Biochemist: The target is a DUF3303 domain-containing protein from Alphaproteobacteria, possibly just one domain of it, and the binder is an antibody Fv.

Target sequence: MRMMMRFSIPVERGNEAFEDGTLGQVIQTVITETKAEAAYFMLEGGERTGYIFFDLEDVALLPKWNEIMFAALDAAIDVVPALTFDDLKRGLSS

Starting design: VH: QVQLVQSGAEVKKPGASVKVSCKASGYTSDDYYLHWVRQAPGQGLEWMGETLFKYGFTTYNEKFKGKATMTRDTSTSTAYMELSSLRSEDTAVYYCTIKPLRGGFRVYWGQGTLVTVSS VL: DIVMTQTPLSLSVTPGQPASISCRSSQSLTDFFFGAFLEWYLQKPGQSPKLLIYKGSNRASGVPDRFSGSGSGTDFTLKISRVEAEDVGVYYCFQTAQIPYTFGQGTKLEIK

Computed backbone of the complex, before any changes:
């Protein structure tokens, strides 16, 4: 199932993690292991924010990635299904 | 302060298995990666894999999948690596090393465990 | 896998003289946002490795300021401004940009 994972990192923790390399290591791991089809990084509400789009083959994989980001980055995380325009059309046609 | 104490040297025959332990002391958090690194005699360093210690999530170097099994016990602050179906080319010093997730960039190394595989 | 190539593989230096060790990777280790995924380690004879440099250029705690790291992309350099007898050992570069993480072959530093 195609998912979107949004995460945001508090400024203070983000600064510490950037300086010691943890920020890059954790984000790199999550992008690699999810086999993300797309990843976008921006600022929202003044915080480092990422959006990762990927195919979730097993829901049991989510705790690993989420707990890493919670423990290492104090991240706030949202995970929701993502629809392409074709998916939306199929859903509305039935 | 932080000390990683590994189990003692082992001598094994081909086909046997061995379990190396790595006990962390003086570190109050479970929030760290624990890595295993090997060094064959007279050779360089080779990364084998890592465990997110608090949760036991392990990522292996593909080269060592099926050879190495990495586990941990949070109650004793001890990580384990079991090597199966030992061959002479598995003779090496095996190091554990810790990278904390917080509190600045730090790397702590165990003293190493020599595993010798000979017929 | 990212291949890490160190040059030279062996280096003989007169005490007090500078030394320079090169590390080249088969893929870029630098991300504009996250910095460099490159560490330097020293393994003194009979000892475990010790961290010298992280993120390509940051000295680890307790490392003398005669050690410096520089570089970006695929080319990184460790410099010792004035080699001392205690600097003898094997120097390794190590990338953490992509699993499996990989070391360079090592550079053995000796005193003339």
């Amino acid at each position: 199932m195609r998912m979107m994972m949004r995460f945001s990192i508090p400024v203070e923790r983000g600064n510490e993690a950037f300086e010691d390399g943890t920020l890059g290591q954790v984000i790199q791991t999550v992008i690699t292991e999810t086999k993300a089809e797309a990843a976008y990084f921006m600022l929202e509400g003044g915080e480092r924010t990422g959006y990762i789009f990927f195919d979730l083959e097993d829901v049991a994989l989510l705790p690993k990635w989420n707990e890493i980001m919670f423990a290492a980055l104090d991240a706030a995380i949202d995970v929701v299904p993502a629809l392409t325009f074709d998916d939306l059309k199929r859903g509305l046609s039935s | 302060q932080v000390q990683l104490v590994q189990s003692g040297a082992e001598v094994k025959k081909p086909g046997a298995s061995v379990k190396v332990s790595c006990k962390a002391s003086g570190y109050t958090s479970d929030d760290y990666y624990l890595h295993w690194v090997r060094q064959a005699p007279g050779q360089g360093l080779e990364w084998m894999g890592e465990t997110l210690f608090k949760y036991g999530f392990t990522t292996y170097n593909e080269k060592f999948k099926g050879k190495a099994t990495m586990t941990r016990d949070t109650s004793t602050s001890t990580a384990y690596m079991e090597l199966s179906s030992l061959r002479s080319e598995d003779t090496a010093v095996y190091y554990c090393t810790i990278k904390p997730l917080r509190g600045g960039f730090r790397v702590y190394w165990g003293q190493g465990t020599l595993v010798t595989v000979s017929s | 896998d990212i291949v890490m190539t160190q040059t030279p593989l062996s280096l003989s230096v007169t005490p007090g003289q500078p030394a320079s060790i090169s590390c080249r990777s088969s893929q870029s280790l630098t991300d504009f946002f996250f910095g460099a995924f490159l560490e330097w380690y020293l393994q003194k004879p009979g000892q475990s490795p010790k961290l010298l440099i992280y993120k390509g250029s940051n000295r680890a705690s307790g490392v003398p300021d005669r050690f410096s790291g520089s570089g970006s992309g695929t080319d990184f350099t460790l410099k010792i401004s004035r080699v001392e007898a205690e600097d003898v050992g094997v120097y390794y570069c190590f990338q953490t940009a992509q699993i499996p993480y990989t070391f360079g072959q090592g550079t053995k530093l000796e005193i003339k």

Where does the antibody sit?

Structural biologist: On a mostly helical surface that mixes hydrophobic, polar and charged side chains. Every structure and effect on binding here comes from computational prediction, with nothing measured. H: and L: mark the antibody's heavy and light chains, and target residues have no prefix. Numbering is sequential along each chain.

Biochemist: What does H:P100I do in CDR-H3?

Structural biologist: It is predicted to be harmful, so the starting design remains the parent, meaning the best so far. Neither side chain keeps any contact with the target, which leaves the loss unexplained.

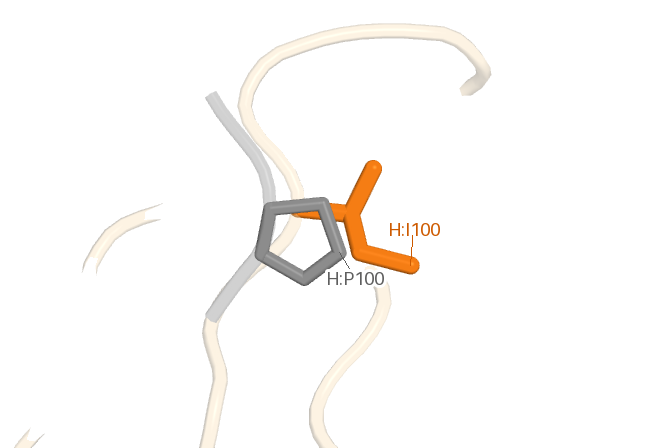
H:P100I, with the old side chain gray and the new one orange; target residues, blue in other close-ups, are too distant to appear. Dashes in these pictures mark polar contacts in a single prediction; some don't hold up in repeat predictions, and the text doesn't count them.

Biochemist: What about L:I99Y together with L:Y101R in CDR-L3?

Structural biologist: The pair is predicted to boost binding, and this design becomes the parent. L:Y101 only grazes Q25 and T29, whereas arginine hydrogen-bonds to Q25 and Q28. L:I99 has no lasting contact, and its replacement brushes Q25, T29 and T32. Elsewhere, L:F34 gains packing against F41 and L:T96 loses a backbone hydrogen bond to Q25. Arginine's donors plausibly suit the glutamines, but neither mutation can take sole credit.

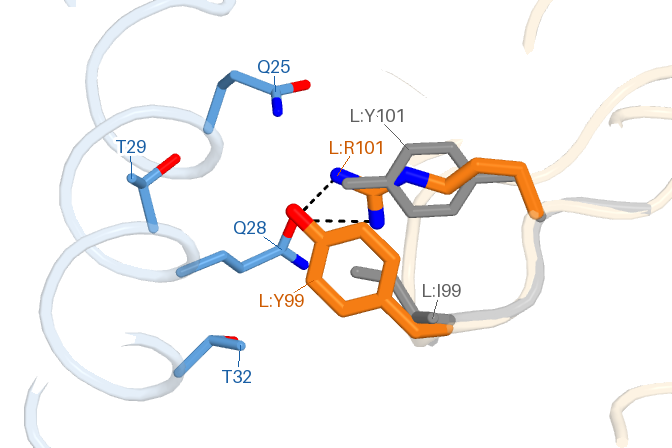
L:I99Y and L:Y101R beside Q25, Q28, T29 and T32.

Biochemist: And H:L101I with H:R102H, back in CDR-H3?

Structural biologist: They are predicted to be harmless, without benefit, so the parent stays. The H:L101 backbone hydrogen-bonds to R13 and T22, while H:R102 bonds to the backbone of A71 and A72 and forms a salt bridge with D74. Both replacements simply rest against A72. Removing a positive charge near R13 may offset the lost bonds.

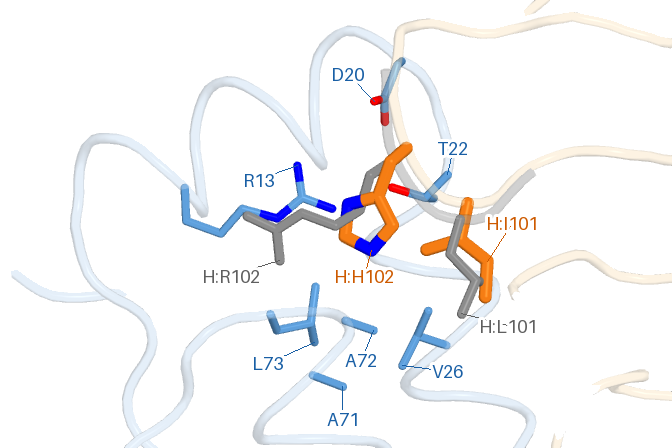
H:L101I and H:R102H among target residues including R13, T22, A71 and A72.

Biochemist: How does L:F34Y fare in CDR-L1?

Structural biologist: It is predicted to diminish binding sharply and is dropped. The phenylalanine lies against L23, G24, I27 and F41, while the tyrosine design cannot be placed reliably on the target. My inference is that this hydrophobic patch has no room or partner for a hydroxyl.

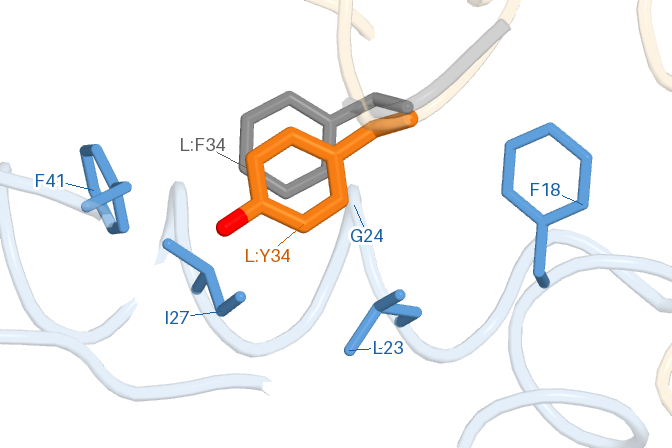
L:F34Y with F18, L23, G24, I27 and F41.

Biochemist: What happens with H:G103V in CDR-H3?

Structural biologist: Predicted binding is essentially unchanged, and glycine stays. It just reaches D20, and valine only skims D20 and T22. L:Y54 gains packing against D20 and L:N58 a hydrogen bond to the E19 backbone, without evident benefit.

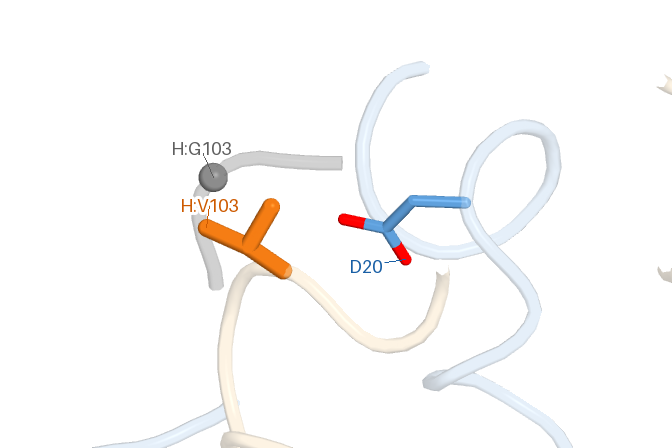
H:G103V next to D20.

Biochemist: Suppose CDR-H2 takes both H:Y55F and H:F57K?

Structural biologist: That design is predicted to be very harmful and is set aside. In the parent, H:Y55 leans on E67 and I68, and H:F57 on E33, K64, W65 and I68. The mutant has no dependable pose. A lysine near K64 could be repelled, but this design cannot separate the mutations.

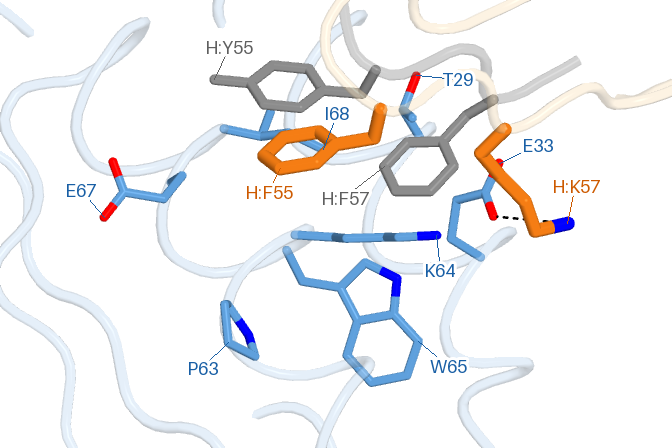
H:Y55F and H:F57K near E33, K64, W65, E67 and I68.

Biochemist: What does H:K99N do in CDR-H3?

Structural biologist: It is predicted to be helpful and joins the parent. Lysine has no stable partner on the target, whereas asparagine hydrogen-bonds to Q25. A short, neutral amide seems well matched to that glutamine.

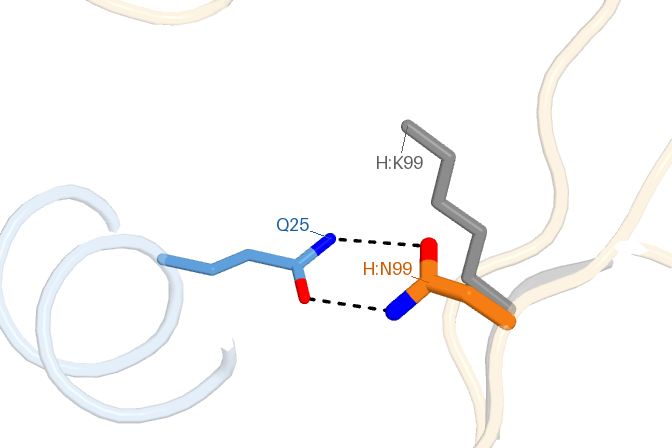
H:K99N beside Q25.

Biochemist: And H:Y33Q in CDR-H1?

Structural biologist: The prediction is greatly diminished binding, so tyrosine stays. It packs against Q25 and T29 and hydrogen-bonds to T29 and the Q25 backbone. Glutamine offers only hydrogen bonding to Q25. The light chain gains contacts with E19, D20 and T32, though L:K55 loses its packing against E19. Those shifts apparently cannot replace a ring that combines packing with polar bonding.

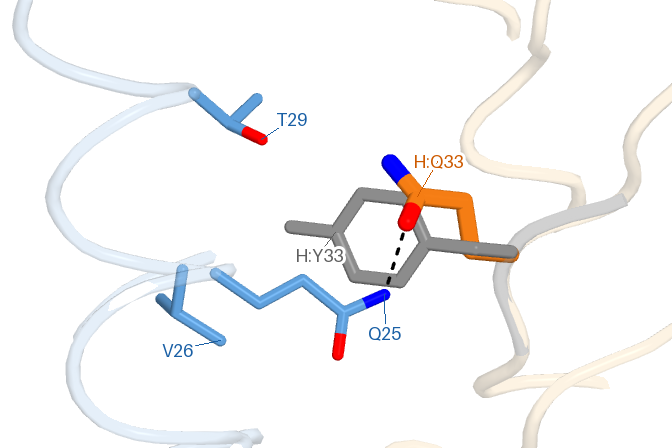
H:Y33Q with Q25, V26 and T29.

Biochemist: What if the new asparagine changes again, as H:N99R?

Structural biologist: That is predicted to be harmful, and asparagine is retained. The hydrogen bond to Q25 gives way to a glancing contact, although L:Y54 and L:K55 gain packing against D20 and G21, respectively. Both lysine and arginine trail asparagine, suggesting that long, positive side chains fit poorly here.

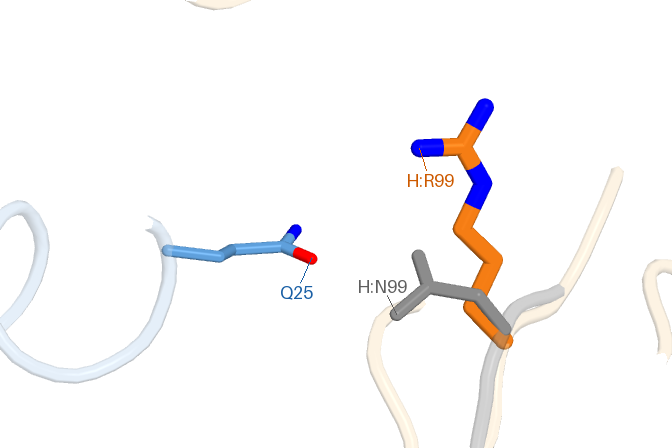
H:N99R beside Q25.

Biochemist: How about H:L52D in CDR-H2?

Structural biologist: It is predicted to be strongly harmful, so leucine remains. Both residues sit against I68, and L:K55 loses its packing against F18. Pressing a carboxylate against a hydrophobic side chain probably strips it of water with little in return, so a contact can persist yet become unfavorable.

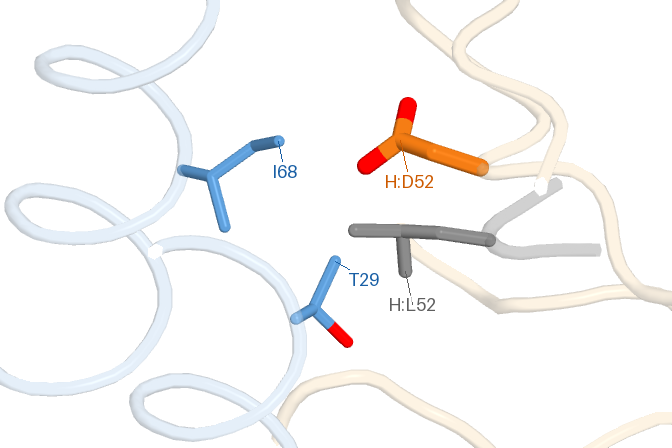
H:L52D with T29 and I68.

Biochemist: What comes of reversing a charge with H:R102E?

Structural biologist: The predicted effect is neutral, and the parent is unchanged. Arginine bonds to D74 and the A71 backbone but lies against the positive R13. Glutamate only brushes R13, D20 and A71. Meanwhile, H:F57 gains packing against T29, and H:L101 trades packing against A72 for a backbone hydrogen bond to R13. As in the histidine design, the salt bridge looks dispensable, perhaps because repulsion disappears with it.

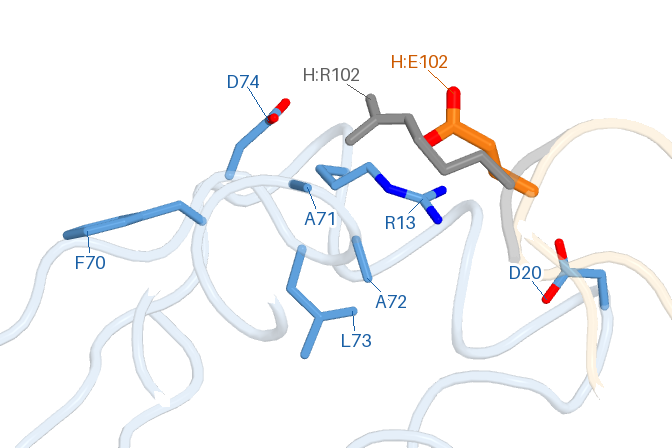
H:R102E among target residues including R13, D20, A71 and D74.

Biochemist: And H:F105K, further along CDR-H3?

Structural biologist: This mutation is predicted to boost binding and is carried forward. Both side chains pack against D20, but lysine brings a complementary charge. That may explain the gain, although no salt bridge appears. H:L101 again swaps A72 packing for a backbone bond to R13, a shift that comes with no net gain in the previous design.

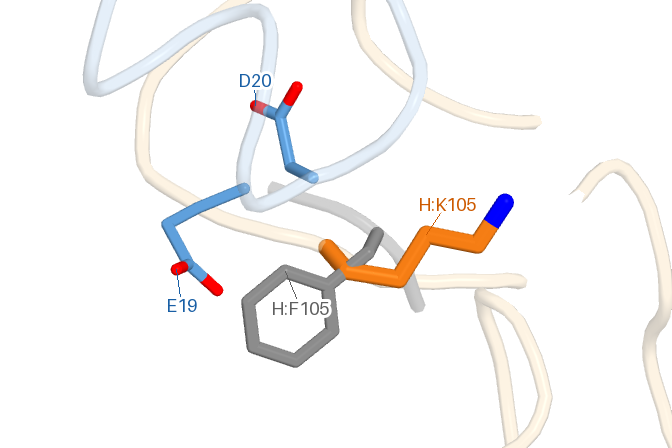
H:F105K near E19 and D20.

Biochemist: What does H:Y55F do alone?

Structural biologist: It is predicted to be harmless but no better, so tyrosine stays. Either ring rests on E67 and I68, so the hydroxyl seems unnecessary in this parent. That points to H:F57K, or the combination, as the problem in the earlier pair, though the parent has since changed.

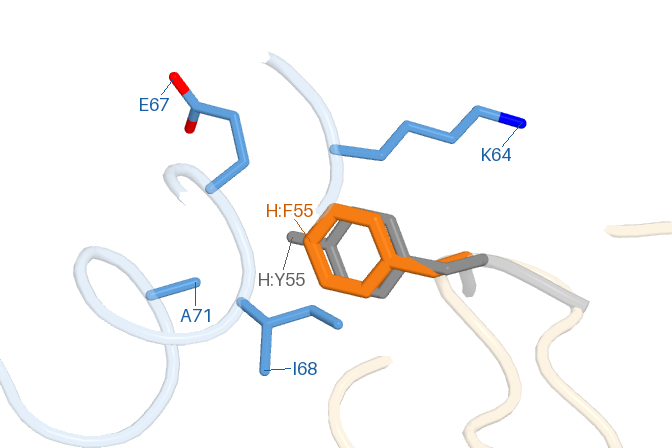
H:Y55F with K64, E67, I68 and A71.

Biochemist: And a larger ring, H:Y55W?

Structural biologist: Predicted binding stays about level, and the mutation is not kept. Tryptophan extends the packing from E67 and I68 to K64 and A71, but covering more surface brings no evident advantage.

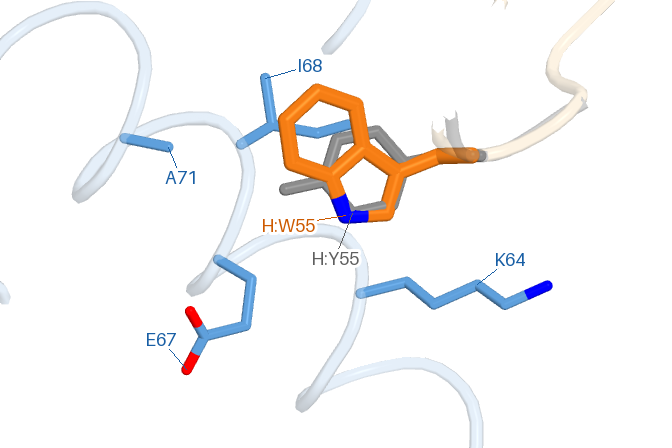
H:Y55W with K64, E67, I68 and A71.

Biochemist: What about H:F57V in the same loop?

Structural biologist: It is predicted to be helpful and is adopted. Valine keeps the packing against E33 and gives up K64, W65 and I68, while H:Y55 gains a hydrogen bond to the E67 backbone. A compact, uncharged residue may let the loop settle better, which would also fit the poor showing of the design with lysine here.

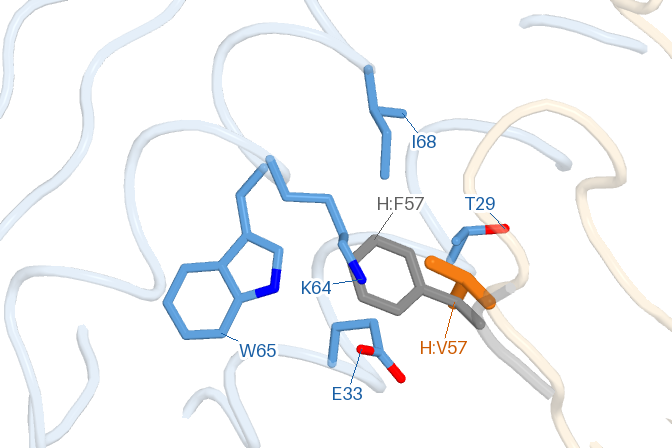
H:F57V with T29, E33, K64, W65 and I68.

Biochemist: Which design is best overall?

Structural biologist: The one carrying L:I99Y, L:Y101R, H:K99N, H:F105K and H:F57V. It is predicted to bind far better than the start, and its interface is modelled with confidence.

Final design: VH: QVQLVQSGAEVKKPGASVKVSCKASGYTSDDYYLHWVRQAPGQGLEWMGETLFKYGVTTYNEKFKGKATMTRDTSTSTAYMELSSLRSEDTAVYYCTINPLRGGKRVYWGQGTLVTVSS VL: DIVMTQTPLSLSVTPGQPASISCRSSQSLTDFFFGAFLEWYLQKPGQSPKLLIYKGSNRASGVPDRFSGSGSGTDFTLKISRVEAEDVGVYYCFQTAQYPRTFGQGTKLEIK

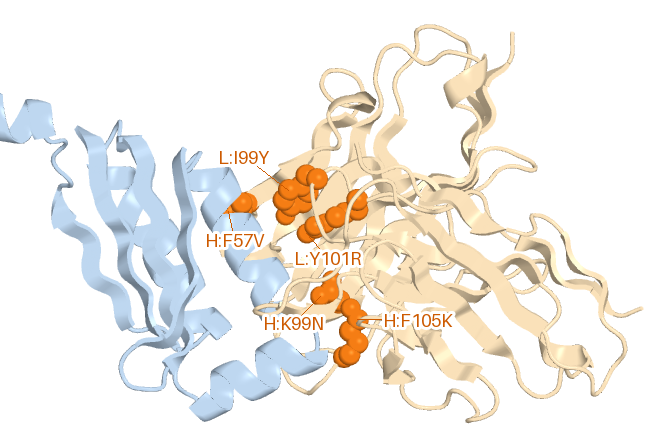
The final complex, with the target pale blue, the binder pale orange and side chains that differ from the start as orange spheres.

Biochemist: So what does this target want from a binder?

Structural biologist: The predictions favor nonpolar side chains on its hydrophobic patches: L:F34 against L23, I27 and F41, and H:L52 against I68. Along Q25, Q28 and T29, they favor hydrogen-bonding partners: the aromatic H:Y33, the short amide H:N99, and L:R101 introduced together with L:Y99, which ends up packing against Q28. They also prefer positive H:K105 beside D20 and compact H:V57 against E33.

There is latitude at H:Y55, where other aromatic rings serve about equally while H:F57 is present, and at H:R102 and H:G103. The predictions argue against a hydroxyl on L:F34, an acid replacing H:L52, glutamine replacing H:Y33, long positive residues replacing H:N99, isoleucine replacing H:P100 and, less certainly, lysine in place of H:V57.